# Fitting a minibinder to a biotin/lipoyl-containing protein

The starting design is an 85-residue helical minibinder, modelled against a biotin/lipoyl-containing protein from Hyphomicrobiales. All structures and outcomes here are computed, not measured.

Target: MPGLVVSIAVKEGQKVQAGEALATVEAMKMENVLRAERDLVVSEILVSAGDSLAVDTVMMEFASASSDAA

Starting design: SEYEKIKEYAKEILKEFPEYDDEDIESLTDFLHAHFHLSLAQGGPFPEPEVFAKNNLENVKDEKVKKKIVEIYALGRELFLKELQ

Predicted complex (target, then binder):
């Protein structure tokens, strides 16, 4: 059985901070948390709770929450 | 493919843990592979193995198992980093 999306903790357009939970996936009989690696905006969510993870699944797309200073 | 190579790493490294069957190996591979693609979507580079262990493996309480998962992650991370070159 492939890994399973348990929950999506964010919405499209949401600003997230580094360390913030994005989604929970079931693997090895445990719920494992996927987290933001930096401050970002969630631009698109491509999976839903209950979806199985396919090879090359992209779960989300992002935009920068903090642009470089001009 | 990176997926198949990560799956092979997982099978070999977790071989000594008979409580994990092929289904567990597949789900771990899916999780790690999805993590790497999610990290790419965030702009990379992938978290250092120690950071990954703290942030993404907090629910893995068995230290021996966690270390093995970190070994598999580190090998997969090197595969994805080579792809970026």
């Amino acid at each position: 059985m492939p890994g399973l999306v348990v929950s999506i903790a964010v919405k499209e357009g949401q600003k997230v901070q580094a360390g913030e939970a994005l989604a929970t996936v079931e693997a090895m009989k445990m719920e494992n948390v996927l987290r933001a690696e930096r401050d970002l905006v969630v631009s698109e969510i491509l999976v839903s709770a209950g979806d199985s993870l396919a090879v090359d699944t992209v779960m989300m797309e992002f935009a920068s929450a903090s642009s470089d200073a001009a | 493919s990176e997926y198949e190579k990560i799956k092979e790493y997982a099978k070999e490294i977790l071989k000594e843990f008979p409580e994990y069957d092929d289904e567990d190996i597949e789900s771990l591979t899916d999780f790690l592979h999805a993590h790497f693609h999610l990290s790419l979507a965030q702009g990379g580079p992938f978290p250092e193995p120690e950071v990954f262990a703290k942030n993404n493996l907090e629910n893995v309480k068995d230290e021996k198992v966690k270390k093995k998962i970190v070994e598999i992650y580190a090998l997969g991370r090197e595969l994805f980093l080579k792809e970026l070159q």

The binder's second helix forms most of the interface. Its Phe31 and Leu38 rest on hydrophobic target strands, while Tyr20, Asp24 and Leu28 surround target Met28. Each step mutates the reference, the best design so far. Residues are the binder's unless marked as the target's.

## Step 1

Problem: Ile25 has no steady target contact, and loop residue Glu58 forms a salt bridge with target Arg35. Which way does predicted binding move with I25V and E58P?

Solution: Neither way, so the reference stays. Pro58 packs on target Val33, and Gln42 and Asn56 gain hydrogen bonds to the target backbone, perhaps offsetting the lost bridge.

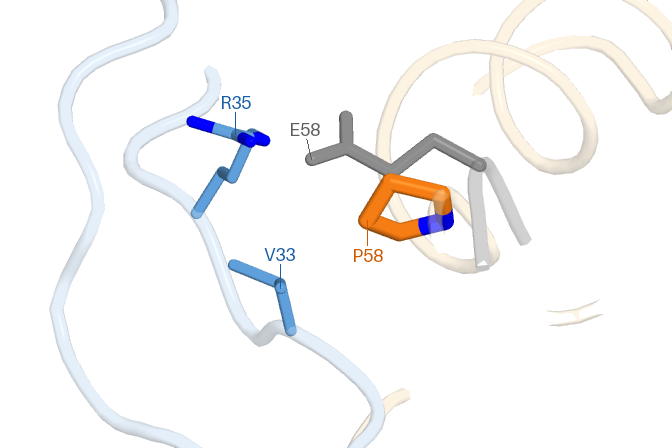
E58P with target Val33 and Arg35; close-ups show old side chains gray, new ones orange and target residues blue. Each close-up shows one of several predicted models, with close polar atoms joined by dashes; only those that persist from model to model count as bonds in the text.

## Step 2

Problem: E58P now accompanies E2K, which lies off the interface. Would discarding this pair mean missing a better predicted binder?

Solution: Yes, and it becomes the reference. The same new contacts appear and Lys2 adds none, so contacts do not explain the difference from step 1.

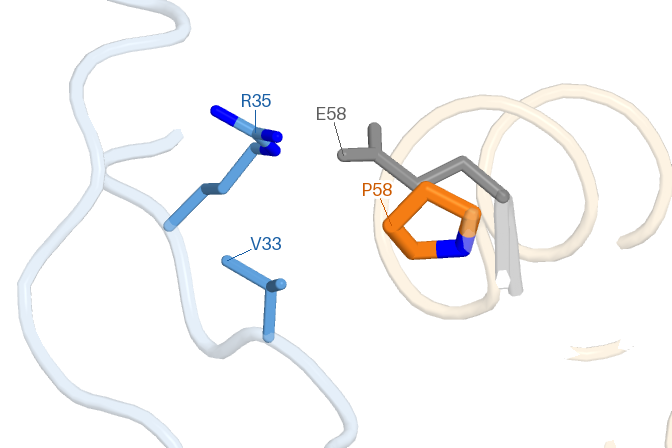
E58P with target Val33 and Arg35.

## Step 3

Problem: Leu14, in the first helix, packs on target Met28. Does L14I make predicted binding less effective?

Solution: No, it is about equal, and the reference stays. Ile14 loses the contact, but Ile13 takes it up and may compensate.

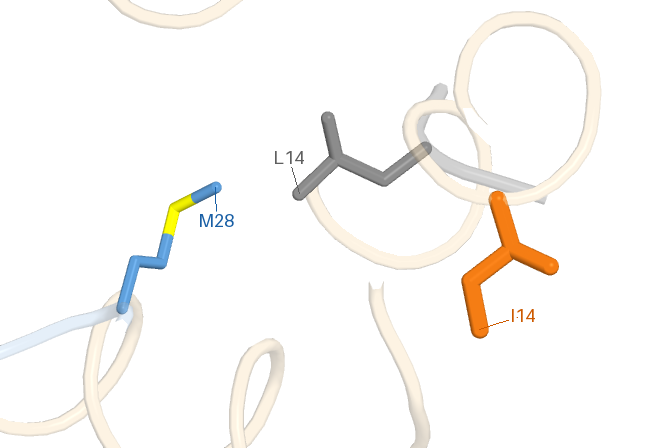
L14I with target Met28.

## Step 4

Problem: His33, in the second helix, packs on target Val55 and hydrogen-bonds to its backbone. Is H33S a predicted improvement?

Solution: Yes, and it is carried forward. Ser33 still touches target Val55 but bonds to the backbone of target Asp56. Tyr3 also engages that aspartate, and Glu19 reaches target Lys29, although Leu14 and Ala34 lose some packing. A smaller polar side chain probably lets this target loop settle closer.

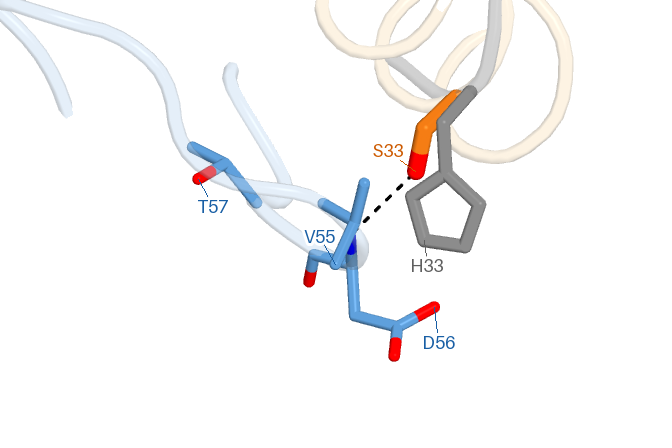
H33S with target Val55, Asp56 and Thr57.

## Step 5

Problem: Asn55, in the third helix, bonds through its backbone to target Arg35. True or false: N55W boosts predicted affinity.

Solution: False; it stays level, and the reference stands. Trp55 keeps the bond and packs on target Ala18, Gly19 and Arg35. Losing the links from Tyr3 to target Asp56 and Glu19 to target Lys29 may cancel that gain.

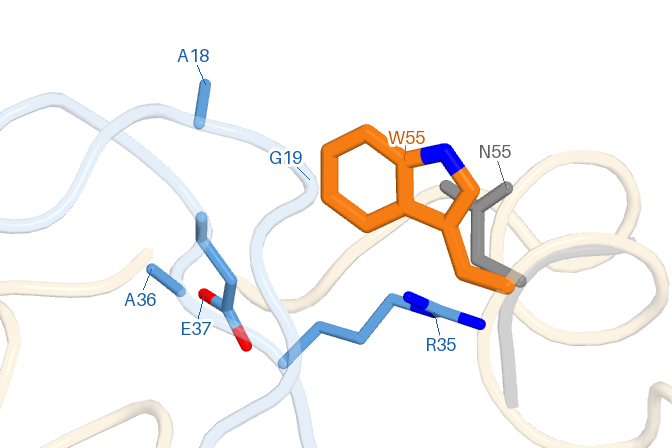
N55W with target Ala18, Gly19 and Arg35 to Glu37.

## Step 6

Problem: Neither Asp22 nor Leu81 steadily touches the target. Do D22E and L81E raise, lower or preserve predicted binding?

Solution: They lower it and are dropped. Neither glutamate reaches the target, and the same Tyr3 and Glu19 links disappear. Any effect is presumably indirect.

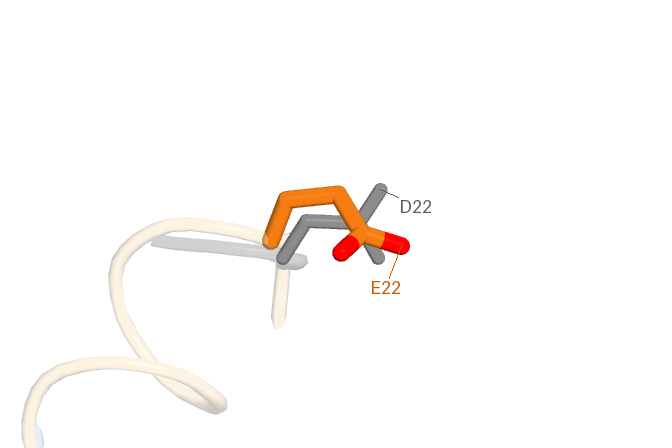
D22E, with no target residue close enough to draw.

## Step 7

Problem: Ile25 and Val51 both lie off the interface. In which direction do I25V and V51E shift predicted binding?

Solution: Downward, so the reference stays. Neither makes contact, and those Tyr3 and Glu19 links vanish again. Since step 5 tolerates that loss, it is an incomplete explanation.

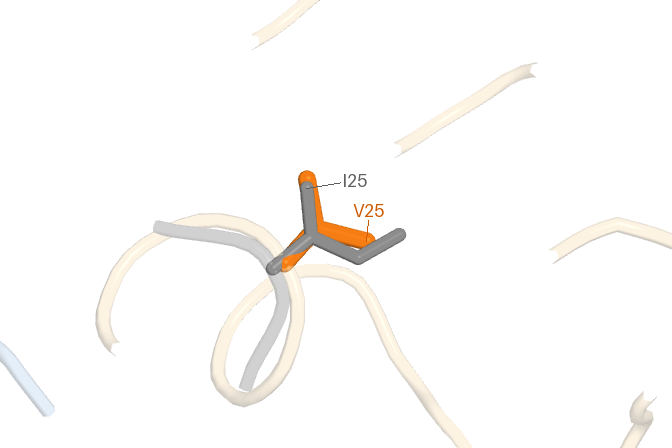
I25V, with no target residue nearby.

## Step 8

Problem: Leu75, in the fourth helix, has no steady target contact. Would passing over L75K forfeit a predicted gain?

Solution: No; predicted binding declines, so it is dropped. Lys75 makes no contact, while Tyr3 leaves target Asp56 and Ser33 stops packing on target Val55. Replacing a hydrophobic residue with a charge may disturb the binder's helix packing.

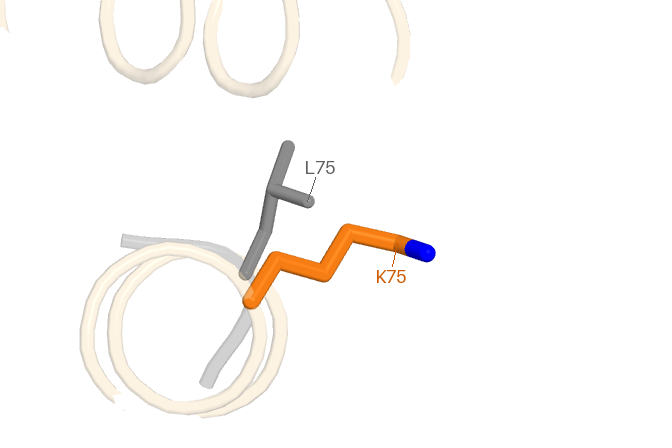
L75K, with no target residue nearby.

## Step 9

Problem: Val51 and Ala53 sit in the third helix, without steady target contacts. Do V51E and A53G weaken predicted binding?

Solution: No, it is about equal, and the reference stays. Neither touches the target. The losses match step 7, so contacts cannot explain the different outcome.

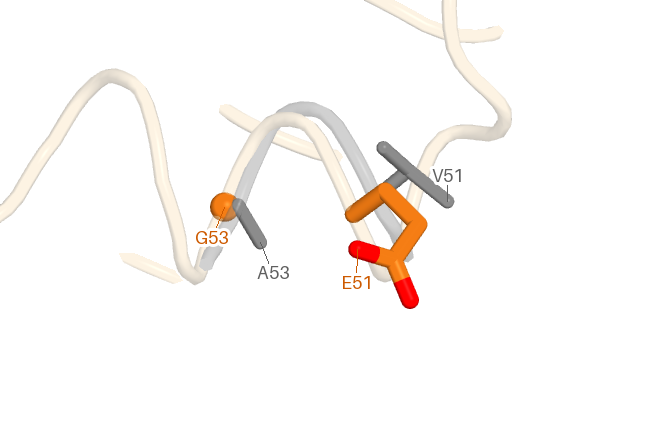
V51E and A53G, with no target residue nearby.

## Step 10

Problem: Ser27 packs on target Pro2 and Ala27 and bonds to the backbone of target Met28. Gly43 grazes target Arg38. Are S27W and G43E predicted to improve on the reference?

Solution: No, they are a large step backward and are dropped. Trp27 retains only target Pro2, Glu43 barely reaches the target, and Glu23 and Asp30 lose hydrogen bonds. The bulky ring probably crowds a tight site, though G43E may contribute.

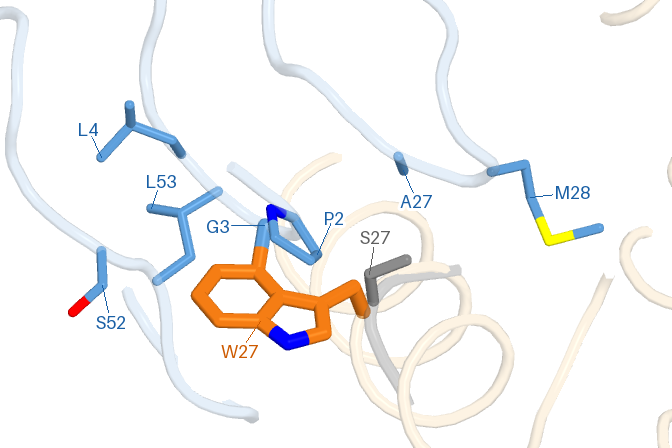
S27W with target residues including Pro2, Gly3, Ala27 and Met28.

## Step 11

Problem: Glu19 bonds through its backbone to target Lys29; Ala53 makes no steady contact. True or false: E19Q with A53G raises predicted affinity.

Solution: False; it holds level, and the reference stands. Gln19 loses the bond, and Tyr3 and Ser33 release target Asp56. New contacts from Asp30 to target Pro2 and His37 to target Val55 may compensate.

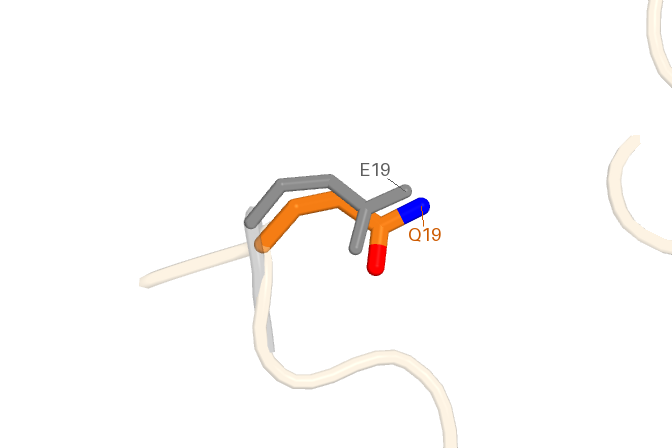
E19Q, with no target residue close enough to draw.

## Step 12

Problem: His37 bonds to target Asp56 and packs on it and target Val58. Ser39 bonds to target Glu37. Do H37R and S39A raise, lower or preserve predicted binding?

Solution: They preserve it, leaving the reference unchanged. Both hydrogen bonds go, though Arg37 still packs on target Asp56. Fresh packing by Pro45 and Leu57 may help balance this.

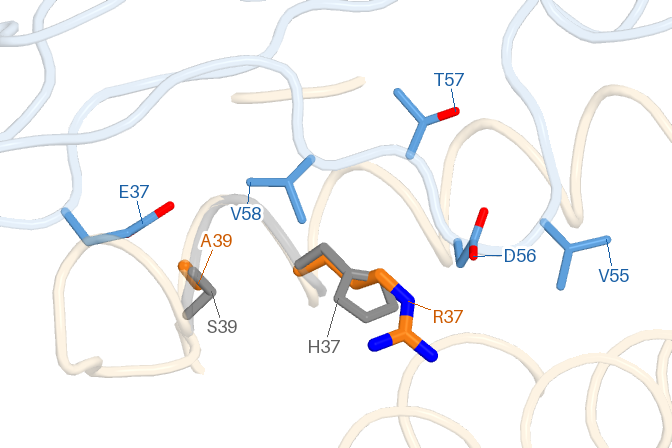
H37R and S39A with target Glu37 and Val55 to Val58.

## Step 13

Problem: Tyr3 packs on target Val55 and Asp56, bonding to the latter. Phe31 covers target Val25, Ala27, Asn32 and Leu34. Which way do Y3F and F31W move predicted binding?

Solution: Sharply downward, so both are dropped. Phe3, lacking the hydroxyl, keeps only target Val55, and Trp31 loses target Leu34. The larger ring may fit this patch poorly, but neither mutation is tested alone.

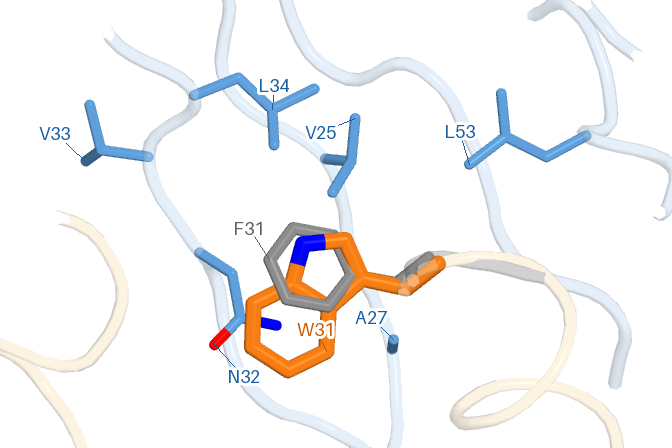
F31W with target residues including Val25, Ala27, Asn32 and Leu34.

## Step 14

Problem: Leu14 now barely touches target Met28, and Val60 packs on target Met30. Would rejecting L14F with V60I sacrifice a better predicted binder?

Solution: No; predicted binding falls, and the reference stays. Phe14 and Ile60 pack on those respective methionines, but Asp24 and Ile69 lose target Met28. The added bulk may displace existing packing.

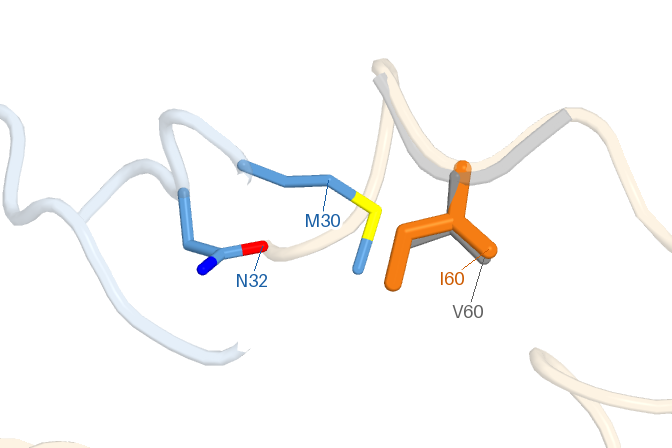
V60I with target Met30 and Asn32.

## Step 15

Problem: Glu19 has its backbone bond to target Lys29. Does E19K make predicted binding less effective?

Solution: Yes, so it is dropped. The bond disappears, as do the Tyr3 and Ser33 links to target Asp56. Step 11 tolerates the same losses with uncharged glutamine, suggesting that repulsion between the lysines matters.

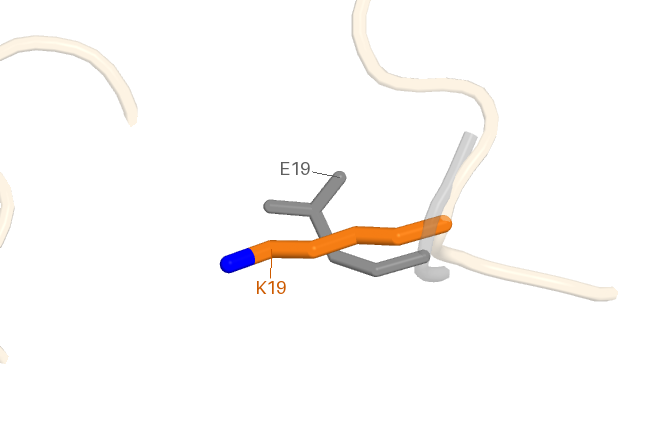
E19K, with no target residue close enough to draw.

## Step 16

Problem: Ser39 bonds to target Glu37, while Ala53, Lys54 and Glu78 lack steady contacts. Are S39A, A53G, K54E and E78K together a predicted improvement?

Solution: Yes, and all are carried forward. Ala39 gives up the bond, but Asp30 packs on target Pro2 and the Gly43 backbone bonds to target Arg38. The binder may sit slightly differently; no single mutation can be credited.

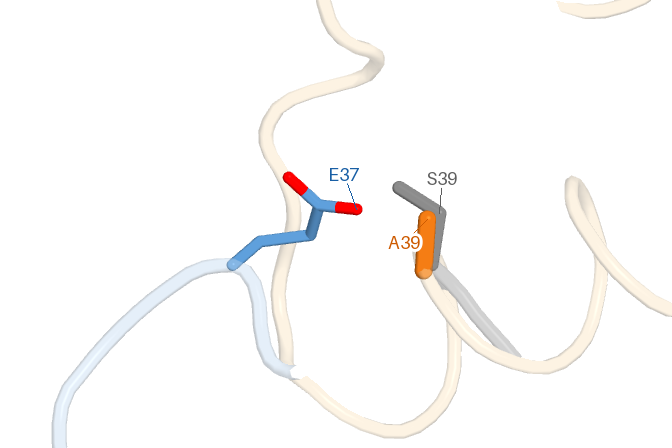
S39A with target Glu37.

## Step 17

Problem: Glu23, early in the second helix, bonds to the backbone of target Met1. True or false: E23L boosts predicted affinity.

Solution: False; it stays level, and the reference stands. Leu23 only brushes target Met1, suggesting that this peripheral bond contributes little.

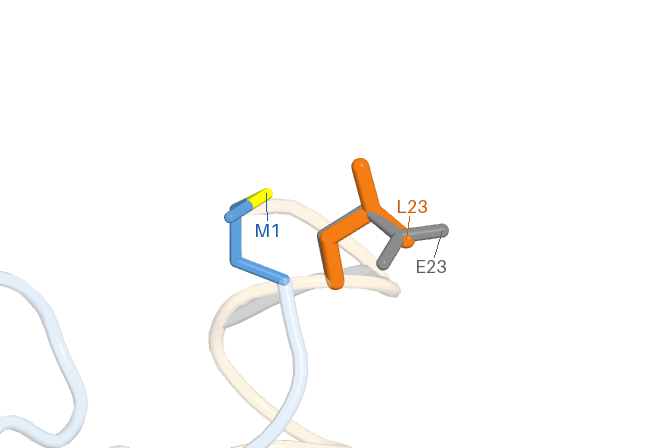
E23L with target Met1.

## Step 18

Problem: Tyr3 engages target Val55 and Asp56. Ser27 touches target Ala27 and bonds to the backbone of target Met28. Do Y3L and S27T raise, lower or preserve predicted binding?

Solution: They lower it greatly and are dropped. Leu3 keeps only target Val55. Thr27 retains its bond and adds target Gly3, but Ser33, His35 and His37 lose contacts. The extra methyl may nudge the helix, or the missing tyrosine may loosen it.

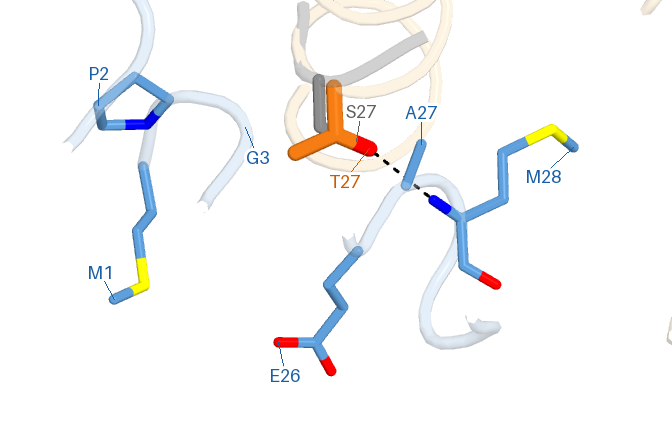
S27T with target Met1 to Gly3 and Glu26 to Met28.

## What the target wants

The best design comes from step 16 and carries E2K, H33S, S39A, A53G, K54E, E58P and E78K. Its modelled interface is confident, and its predicted binding is far better than the starting design's.

Final design: SKYEKIKEYAKEILKEFPEYDDEDIESLTDFLSAHFHLALAQGGPFPEPEVFGENNLPNVKDEKVKKKIVEIYALGRKLFLKELQ

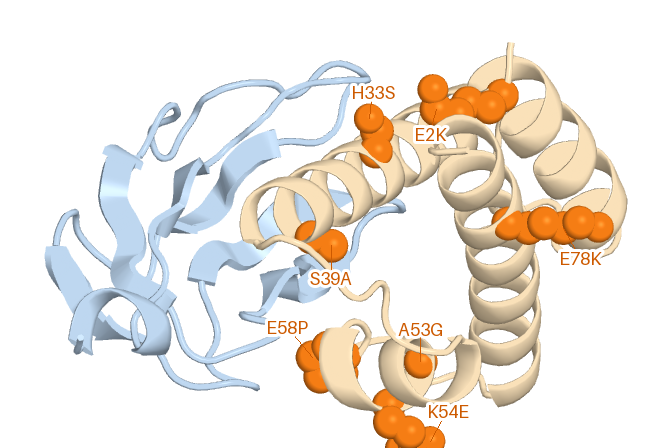
The final complex, with the target pale blue, the binder pale orange and changed side chains as orange spheres.

The predictions favor a second helix with hydrophobic Phe31 and Leu38 on the target's strands and small, polar Ser27 and Ser33 bonding to its backbone. Only Ser33 is supported by an isolated improvement. The favored design also has Tyr3's ring and hydroxyl at target Val55 and Asp56, close packing around target Met28, and Gln42, Asn56 and Pro58 along the target stretch from Val33 to Glu37.

The models tolerate losing the side-chain hydrogen bonds at binder positions 23, 37 and 39. They disfavor lysine at 19 or 75. Enlarging Ser27 or Phe31, replacing Tyr3, and adding bulk at 14 and 60 also look risky, although that evidence comes only from paired mutations.